The target is the chromosomal replication initiator DnaA C-terminal domain-containing protein from Tannerella forsythia.

Target sequence: MKEWALVNRACRACGVSKEELLSNSRKRDVVVARQMLCYVLRKKGYAWQMCGRVVGRDHATAMHGARVFAEQLSLGETLTVHVWQAFEGANALIASAGDRTCSF

Starting antibody Fv, numbered sequentially along each chain: VH: EVQLVQSGAEVKEPGSSVKVSCKASGGTFSNYLISWVRQAPGQGLEWMGVIAISSGRTNYAQKFQGRVTITADESTTTVYMELSSLRSDDTALYYCAREDLNKISPLSIAVPLDPWGQGTLVTVSS VL: AIRMTQSPSSLSASVGDRVTITCRASQSIRNSLNWYQQKPGKAPKVLIYGASSLESGVPSRFSGSGSGTDFTLTISRLQPEDFATYYCQQNYIVPWSFGGGTKVEIK

The predicted pose of the binder on its target:
């Protein structure tokens, strides 16, 4: 299941557990992790219903989360940028050092 | 259809300030992010900053930090960009452009700059 | 900040030619790249977003490809109205940045 690899990667980048991510937690890091995951799943071509299912939410919440994440990236919000770069860099470091074309 | 209409051309003295307006029509203004991009004569495009309309929050490129101020007025659906301490190399065509986050589609969440205003020429006399 | 390098800076081509413009990012931006067309005296117009998605109303002779650091805009059959300057732009990490542009001149 390829979406679970993305879930694990998001959890690592944000420093949250999978259980927390799927919970009703409103902790900032957990909220950002869900929002980032909706953003990434959408960029991978997943339907909004599937994005919602992966994070334990409905499709409207998933759409809103992805929008908020994109907005926070544009605003340069510090935690958002940090976890985004950590998410994008983590798989490249594990898979192949220095191969920037495969970064996720 | 969303349209962005900017204020007219301006001629300014060095050391002064300019305030360019960008009036939006169509769509839901409160959901927009509006960026400002400039283009010096014969040069490329340079991003200056962005405002999120709903919150009034801004992010400025470091080159313009301290000289640029972007504000919005929701009641008139207008965004303003003010650039202070003008110098001759600030002579440029200044564009506003929307990052319409409602354009997130089933195929993509890329947020291009669309639409653009017509541009406002600011000339700083040397 | 992410530096975007476009090449060539200019080119001349005939109507009907296949034209290829490249854009390189100083670090991976995955598919967070947009292409714009700017005609003289006009504002830029989006052609392609997310590296390869064609904007509504843009002719199918335009296509985009690439991911990571290397991106390509292709015009499969150049038309007289394609005389313009083309810019890539990353929207991966602020500050947003543009390539230096490629001026396409029709012979």
């Amino acid at each position: 299941m390829k979406e679970w690899a993305l879930v694990n990667r998001a959890c690592r980048a944000c420093g949250v557990s999978k259980e927390e991510l799927l919970s009703n937690s409103r902790k900032r890091d957990v909220v950002v992790a869900r929002q980032m995951l909706c953003y990434v799943l959408r960029k991978k071509g997943y339907a909004w219903q599937m994005c919602g299912r992966v994070v334990g939410r409905d499709h409207a919440t998933a759409m809103h989360g992805a929008r908020v994440f994109a907005e926070q990236l544009s605003l340069g919000e510090t935690l958002t940028v940090h976890v985004w770069q950590a998410f994008e860099g983590a798989n490249a470091l594990i898979a192949s050092a220095g191969d920037r074309t495969c970064s996720f | 259809e969303v349209q962005l209409v900017q204020s007219g051309a301006e001629v300014k003295e060095p050391g002064s300030s300019v305030k360019v307006s960008c009036k939006a029509s169509g769509g839901t203004f409160s959901n927009y992010l509006i960026s400002w991009v400039r283009q010096a004569p014969g040069q490329g495009l340079e991003w200056m900053g962005v405002i999120a309309i709903s919150s009034g929050r801004t992010n400025y490129a470091q080159k313009f930090q301290g000289r640029v101020t972007i504000t919005a007025d929701e009641s008139t659906t207008t965004v303003y960009m003010e650039l202070s301490s003008l110098r001759s190399d600030d002579t440029a065509l200044y564009y506003c452009a929307r990052e319409d986050l409602n354009k997130i589609s089933p195929l993509s969440i890329a947020v291009p700059l669309d639409p653009w205003g017509q541009g406002t020429l600011v000339t700083v006399s040397s | 900040a992410i530096r975007m390098t476009q090449s060539p800076s200019s080119l001349s081509a005939s109507v009907g030619d296949r034209v290829t413009i490249t854009c390189r990012a100083s670090q991976s931006i995955r598919n967070s790249l947009n292409w714009y067309q700017q005609k003289p005296g006009k504002a830029p117009k989006v052609l392609i977003y997310g590296a390869s998605s064609l904007e509504s109303g843009v002719p199918s002779r335009f296509s985009g490809s690439g991911s990571g650091t290397d991106f390509t805009l292709t015009i499969s059959r150049l038309q007289p109205e394609d005389f313009a300057t083309y810019y890539c732009q990353q929207n991966y990490i602020v500050p947003w940045s543009f390539g230096g542009g490629t001026k396409v001149e029709i012979k």

All structures here are computer models, and their effects on binding are predicted, not measured.

## Variant 1

VH Leu33 rests against target Glu71, and VH Ile109 against target Tyr39 and Lys43. Does changing leucine 33 to lysine and isoleucine 109 to phenylalanine help or hurt binding?

Prediction: It hurts greatly. No reliable binding arrangement emerges. Added charge or bulk may disrupt the packing, but either substitution could be responsible.

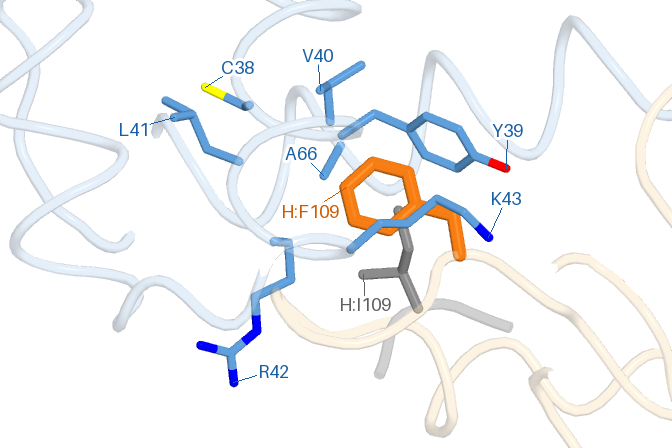
VH isoleucine 109 to phenylalanine, overlaid on the earlier pose near target Tyr39 and Lys43, with the old side chain grey, the new orange and the target blue. Dashes in these pictures mark polar contacts in a single prediction; some don't hold up in repeat predictions, and the text doesn't count them.

## Variant 2

VH Pro106 grazes target Arg42 and Gly45, while VL Ile93 packs against target Trp84 and Gln85. How do proline 106 to isoleucine and isoleucine 93 to valine affect the thermodynamic favourability of binding?

Prediction: It is essentially unaffected, and the baseline stays. Ile106 only brushes Arg42, and the shorter Val93 keeps Gln85 but loses Trp84, apparently a tolerable loss.

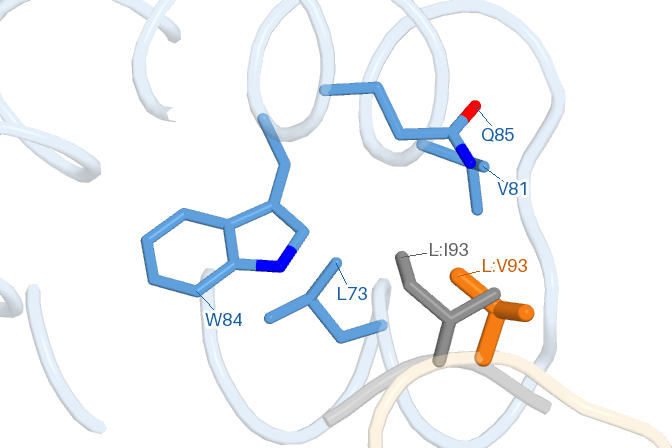
VL isoleucine 93 to valine, near target Trp84 and Gln85.

## Variant 3

VH Asn59 hydrogen-bonds to the target Ser74 backbone and touches target Leu75. Does changing asparagine 59 to histidine, with VL isoleucine 93 to asparagine at target Trp84 and Gln85, undermine the baseline's binding?

Prediction: Yes, severely. The model cannot place this variant with confidence. Histidine may fit poorly beside the backbone, or polar asparagine may spoil the packing at 93.

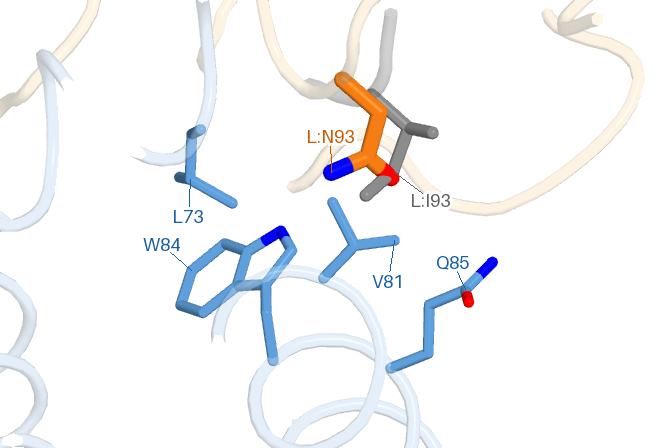
VL isoleucine 93 to asparagine, overlaid on the earlier pose near target Trp84 and Gln85.

## Variant 4

VH Asn59 meets target Ser74 and Leu75, whereas VL Ser32 has no lasting contact. With asparagine 59 to proline and serine 32 to threonine, does the variant bind more tightly?

Prediction: No, far less tightly, with no dependable pose. Proline cannot donate asparagine's hydrogen bond and constrains the backbone, making it the likelier cause, though neither substitution is tested alone.

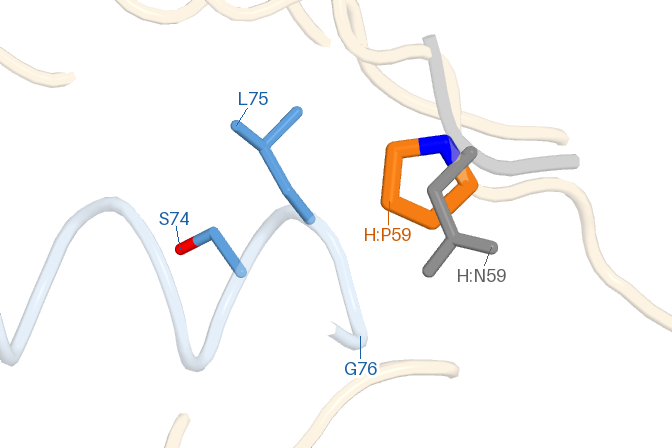
VH asparagine 59 to proline, overlaid on the earlier pose near target Ser74 and Leu75.

## Variant 5

Is complex formation favoured by VH asparagine 59 to histidine, at target Ser74 and Leu75, together with VL isoleucine 93 to threonine, at target Trp84 and Gln85?

Prediction: It is strongly disfavoured, and the placement is again uncertain. Every variant replacing Asn59 so far fares badly, suggesting its small amide matters, although each carries a second substitution.

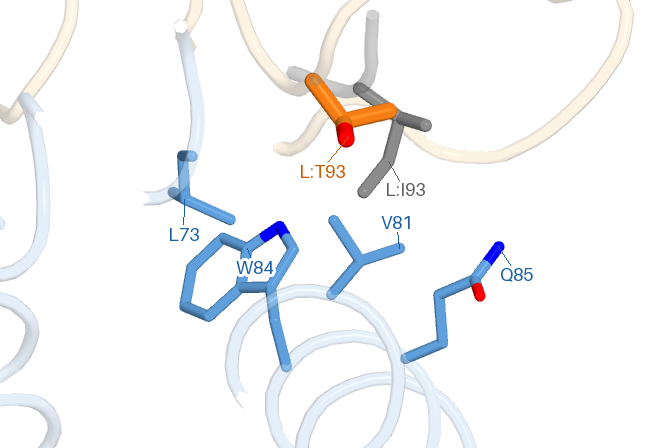
VL isoleucine 93 to threonine, overlaid on the earlier pose near target Trp84 and Gln85.

## Variant 6

VL Ile93 lies against target Trp84 and Gln85, and VL Val94 against target Ser74. Is there a gain, a loss or no change from isoleucine 93 to phenylalanine and valine 94 to glycine?

Prediction: A gain, and both substitutions enter the baseline. Phe93 packs against target Val81 and Gln85, while Gly94 forms a backbone-to-backbone hydrogen bond with target Leu73. Glycine may let the loop approach more closely as the ring covers nonpolar surface. VH Ser54 also gains a hydrogen bond to target Glu71, and VH Asn59 shifts its bond to the target Leu75 backbone.

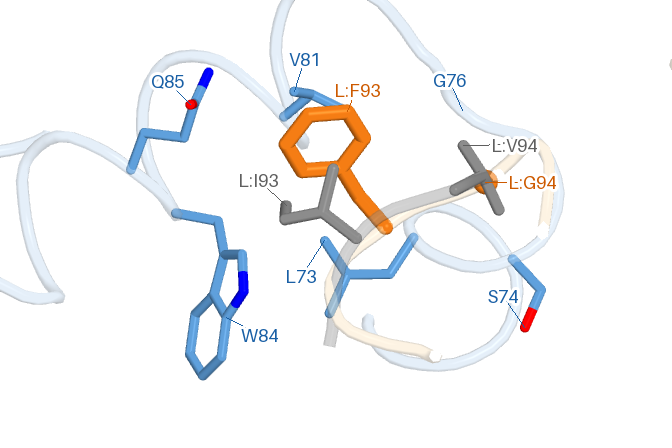
VL isoleucine 93 to phenylalanine and valine 94 to glycine, near target Leu73, Val81 and Gln85.

## Variant 7

VL Trp96 sits against target Ser74. Does tryptophan 96 to tyrosine help or hurt binding?

Prediction: Neither, so tryptophan stays. Tyr96 keeps the packing and adds a hydrogen bond to Ser74. Bonds lost from VL Gln27 to target Gln85 and from VL Tyr92 to target Trp84 may offset it.

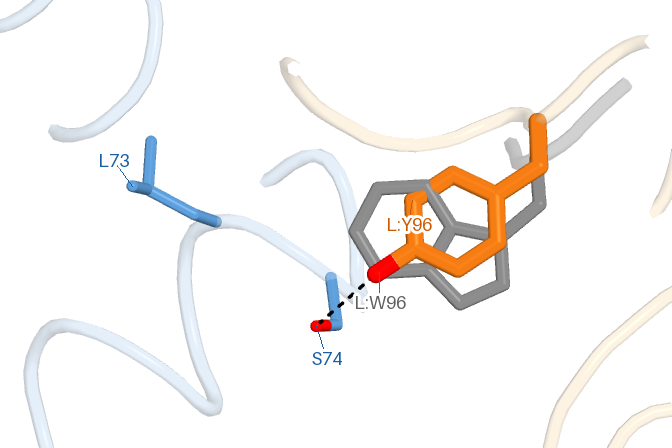
VL tryptophan 96 to tyrosine, near target Leu73 and Ser74.

## Variant 8

VH Ala52 touches target Glu71 and Leu75. VL Tyr92 packs against target Trp84 and Glu88, and its backbone hydrogen-bonds to Trp84. What do alanine 52 to tryptophan and tyrosine 92 to lysine do to the favourability of binding?

Prediction: It falls sharply, and no convincing complex forms. Tryptophan may overcrowd alanine's space, while lysine gives up aromatic packing. Either could explain the result.

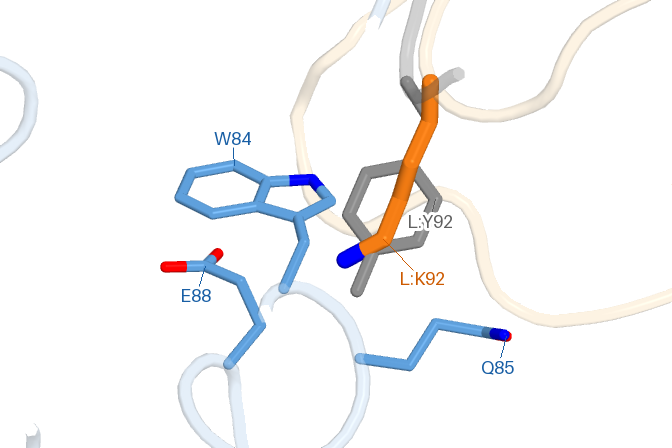
VL tyrosine 92 to lysine, overlaid on the earlier pose near target Trp84 and Glu88.

## Variant 9

VH Ser105 only skims target Arg42. Does serine 105 to leucine undermine what the baseline does well?

Prediction: No, it keeps pace, and serine stays. Leu105 merely brushes target Arg42 and Lys43, so it probably buries little surface. New backbone hydrogen bonds from VH Leu107 and Ser108 to Lys43 bring no clear advantage.

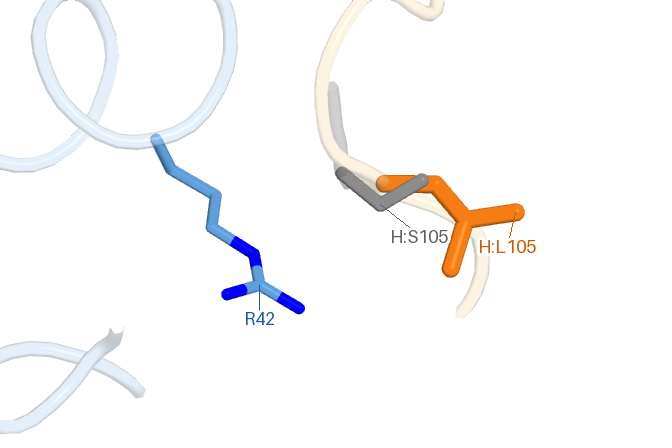
VH serine 105 to leucine, near target Arg42.

## Variant 10

VL Ser32 makes no consistent target contact. Does the serine 32 to tyrosine variant bind more tightly than the baseline?

Prediction: Yes, more tightly, and it becomes the baseline. Tyr32 packs against target Lys43 and Trp84, probably because its ring spans a gap that serine cannot. VH Ser55 also gains a hydrogen bond to target Glu71.

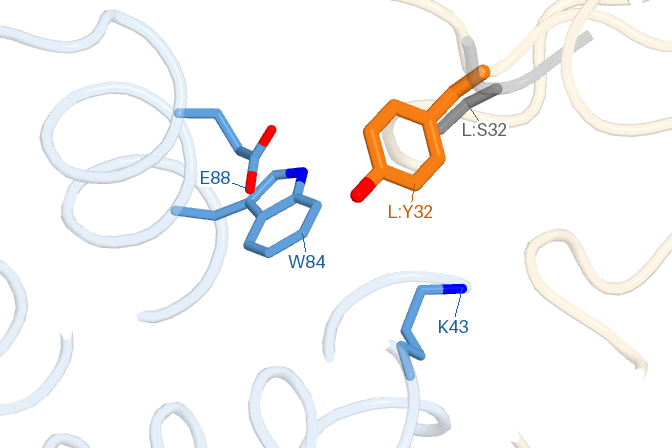
VL serine 32 to tyrosine, near target Lys43, Trp84 and Glu88.

## Variant 11

VL Tyr32 contacts target Lys43 and Trp84, and VL Phe93 contacts target Val81 and Gln85. Do tyrosine 32 to methionine and phenylalanine 93 to asparagine favour or disfavour complex formation?

Prediction: They disfavour it, and the baseline stands. Met32 only grazes target Tyr39 and Trp84. Asn93 touches target Leu73 and Val81 and hydrogen-bonds to Gln85, but this apparently cannot make up for the lost rings.

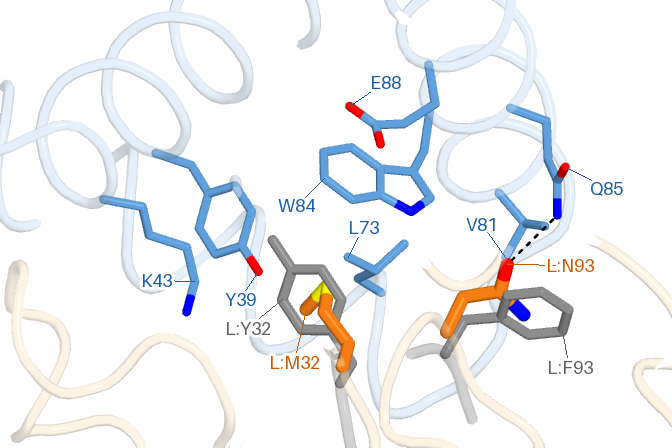
VL tyrosine 32 to methionine and phenylalanine 93 to asparagine, near target Val81, Trp84 and Gln85.

## Variant 12

Neither VH Lys103 nor VH Leu107 touches the target consistently. Is there a gain, a loss or no change from lysine 103 to phenylalanine and leucine 107 to arginine?

Prediction: A gain, and both are carried forward. Phe103 settles among target Tyr39, Arg42, Trp48, Ala66 and Ala70, and its backbone hydrogen-bonds to Arg42. It takes over packing from VH Ile104, while Arg107 just brushes target Lys43. A ring plausibly suits this largely nonpolar pocket, although the pair's effects are not separated.

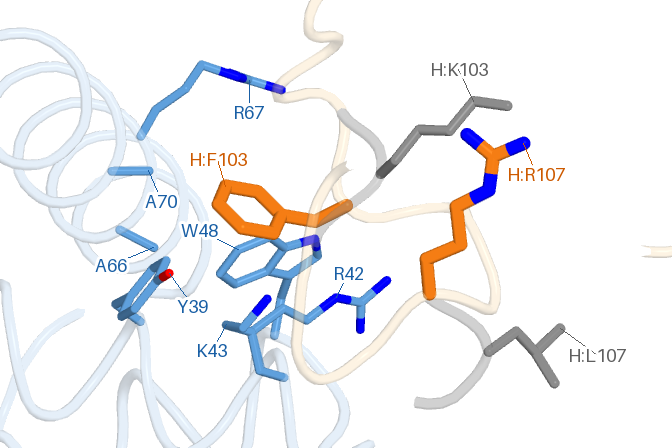
VH lysine 103 to phenylalanine and leucine 107 to arginine, with the old binder overlaid on the new pose near target Tyr39, Arg42, Lys43 and Trp48.

## Variant 13

VL Tyr32 now packs against target Trp84 and Glu88 and hydrogen-bonds to Glu88. VL Phe93 covers target Leu73, Val81 and Gln85. Do tyrosine 32 to valine and phenylalanine 93 to methionine help or hurt binding?

Prediction: They hurt greatly and are dropped. Met93 keeps the same neighbours, but Val32 loses steady contact, and VL Tyr92 loses its backbone bond to Trp84. Valine's short reach is a likely contributor.

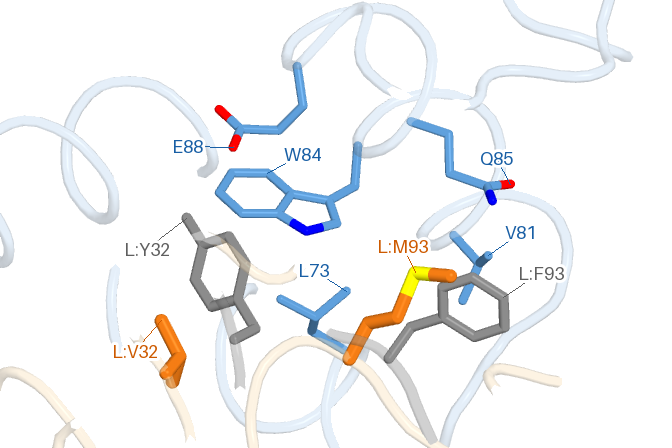
VL tyrosine 32 to valine and phenylalanine 93 to methionine, near target Val81, Trp84 and Glu88.

## Variant 14

VH Ile109 now only grazes target Lys43, and VL Trp96 rests against target Ser74. How do isoleucine 109 to serine and tryptophan 96 to tyrosine affect the favourability of binding?

Prediction: It goes down, so neither is kept. The Ser109 backbone hydrogen-bonds to Lys43 and Tyr96 to Ser74, while VL Phe93 loses target Leu73. Tyr96 alone is neutral on an earlier baseline, which casts suspicion on Ser109, but the contacts offer no clear explanation.

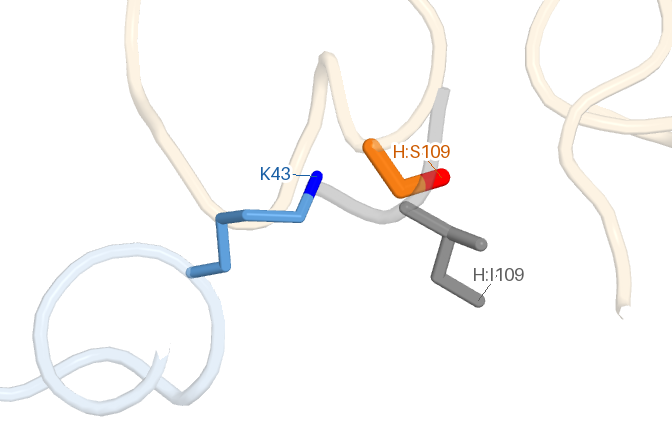
VH isoleucine 109 to serine, near target Lys43.

## Variant 15

VH Arg107 brushes target Lys43, and VL Phe93 lies against target Leu73, Val81 and Gln85. Do arginine 107 to leucine and phenylalanine 93 to leucine undermine the baseline's binding?

Prediction: Yes, severely, and both are dropped. Leu107 has no lasting contact, and Leu93 trades Leu73 for target Trp84. Hydrogen bonds from VL Gln27 to Gln85 and VL Tyr92 to Trp84 disappear. Phenylalanine may help seat the surrounding loops, though Arg107 could matter too.

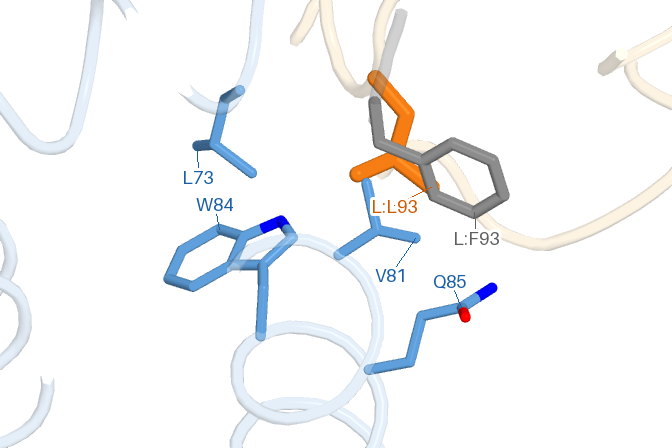
VL phenylalanine 93 to leucine, near target Leu73, Val81, Trp84 and Gln85.

## Variant 16

VH Ser30 has no steady contact with the target. Does the serine 30 to arginine variant bind more tightly?

Prediction: No, about as tightly, and serine stays. Arg30 finds no partner either, probably because this position lies outside the interface.

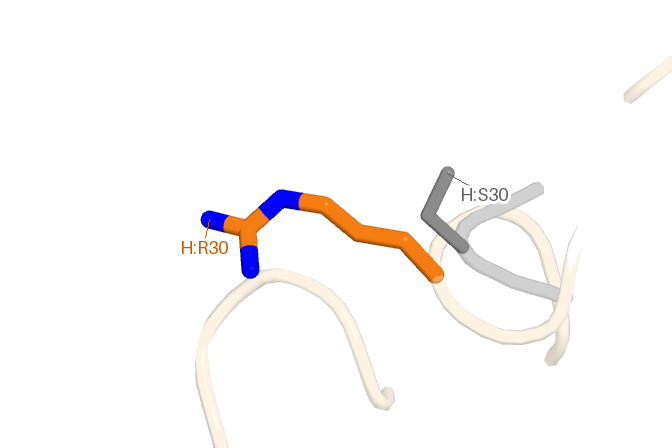
VH serine 30 to arginine, with no target residue close enough to draw.

## What the target wants

The best design is variant 12, predicted to bind far better than the start. It carries VH Phe103 and Arg107 with VL Tyr32, Phe93 and Gly94.

Final sequence: VH: EVQLVQSGAEVKEPGSSVKVSCKASGGTFSNYLISWVRQAPGQGLEWMGVIAISSGRTNYAQKFQGRVTITADESTTTVYMELSSLRSDDTALYYCAREDLNFISPRSIAVPLDPWGQGTLVTVSS VL: AIRMTQSPSSLSASVGDRVTITCRASQSIRNYLNWYQQKPGKAPKVLIYGASSLESGVPSRFSGSGSGTDFTLTISRLQPEDFATYYCQQNYFGPWSFGGGTKVEIK

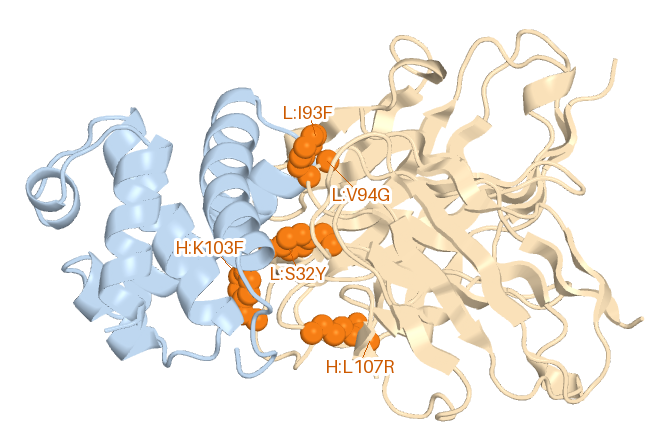
The final complex, with the target pale blue, the binder pale orange and the substituted side chains as orange spheres.

The predictions favour aromatic rings that reach the target's helices: VH Phe103 in the pocket around target Tyr39 and Trp48, VL Tyr32 and Tyr92 against target Trp84 and Glu88, and VL Phe93 over target Leu73 and Val81. Glycine at VL 94 accompanies a backbone bond to Leu73, and either tryptophan or tyrosine serves at VL 96.

Polar contacts support this modelled packing. VH Asn59 bonds to the target Leu75 backbone, VH Ser54 and Ser55 to target Glu71, and VH Glu99 to target Ser74. Salt bridges join VH Arg57 to target Glu77 and VL Arg30 to target Glu88.

On evidence mostly from paired substitutions, the predictions argue against removing the rings at VL 32, 92 and 93, replacing VH Asn59 or Ile109, and putting lysine at VH 33 or tryptophan at VH 52. The larger side chains tried at peripheral VH 30 and 105 offer no predicted benefit, and an extra hydrogen bond does not by itself ensure one.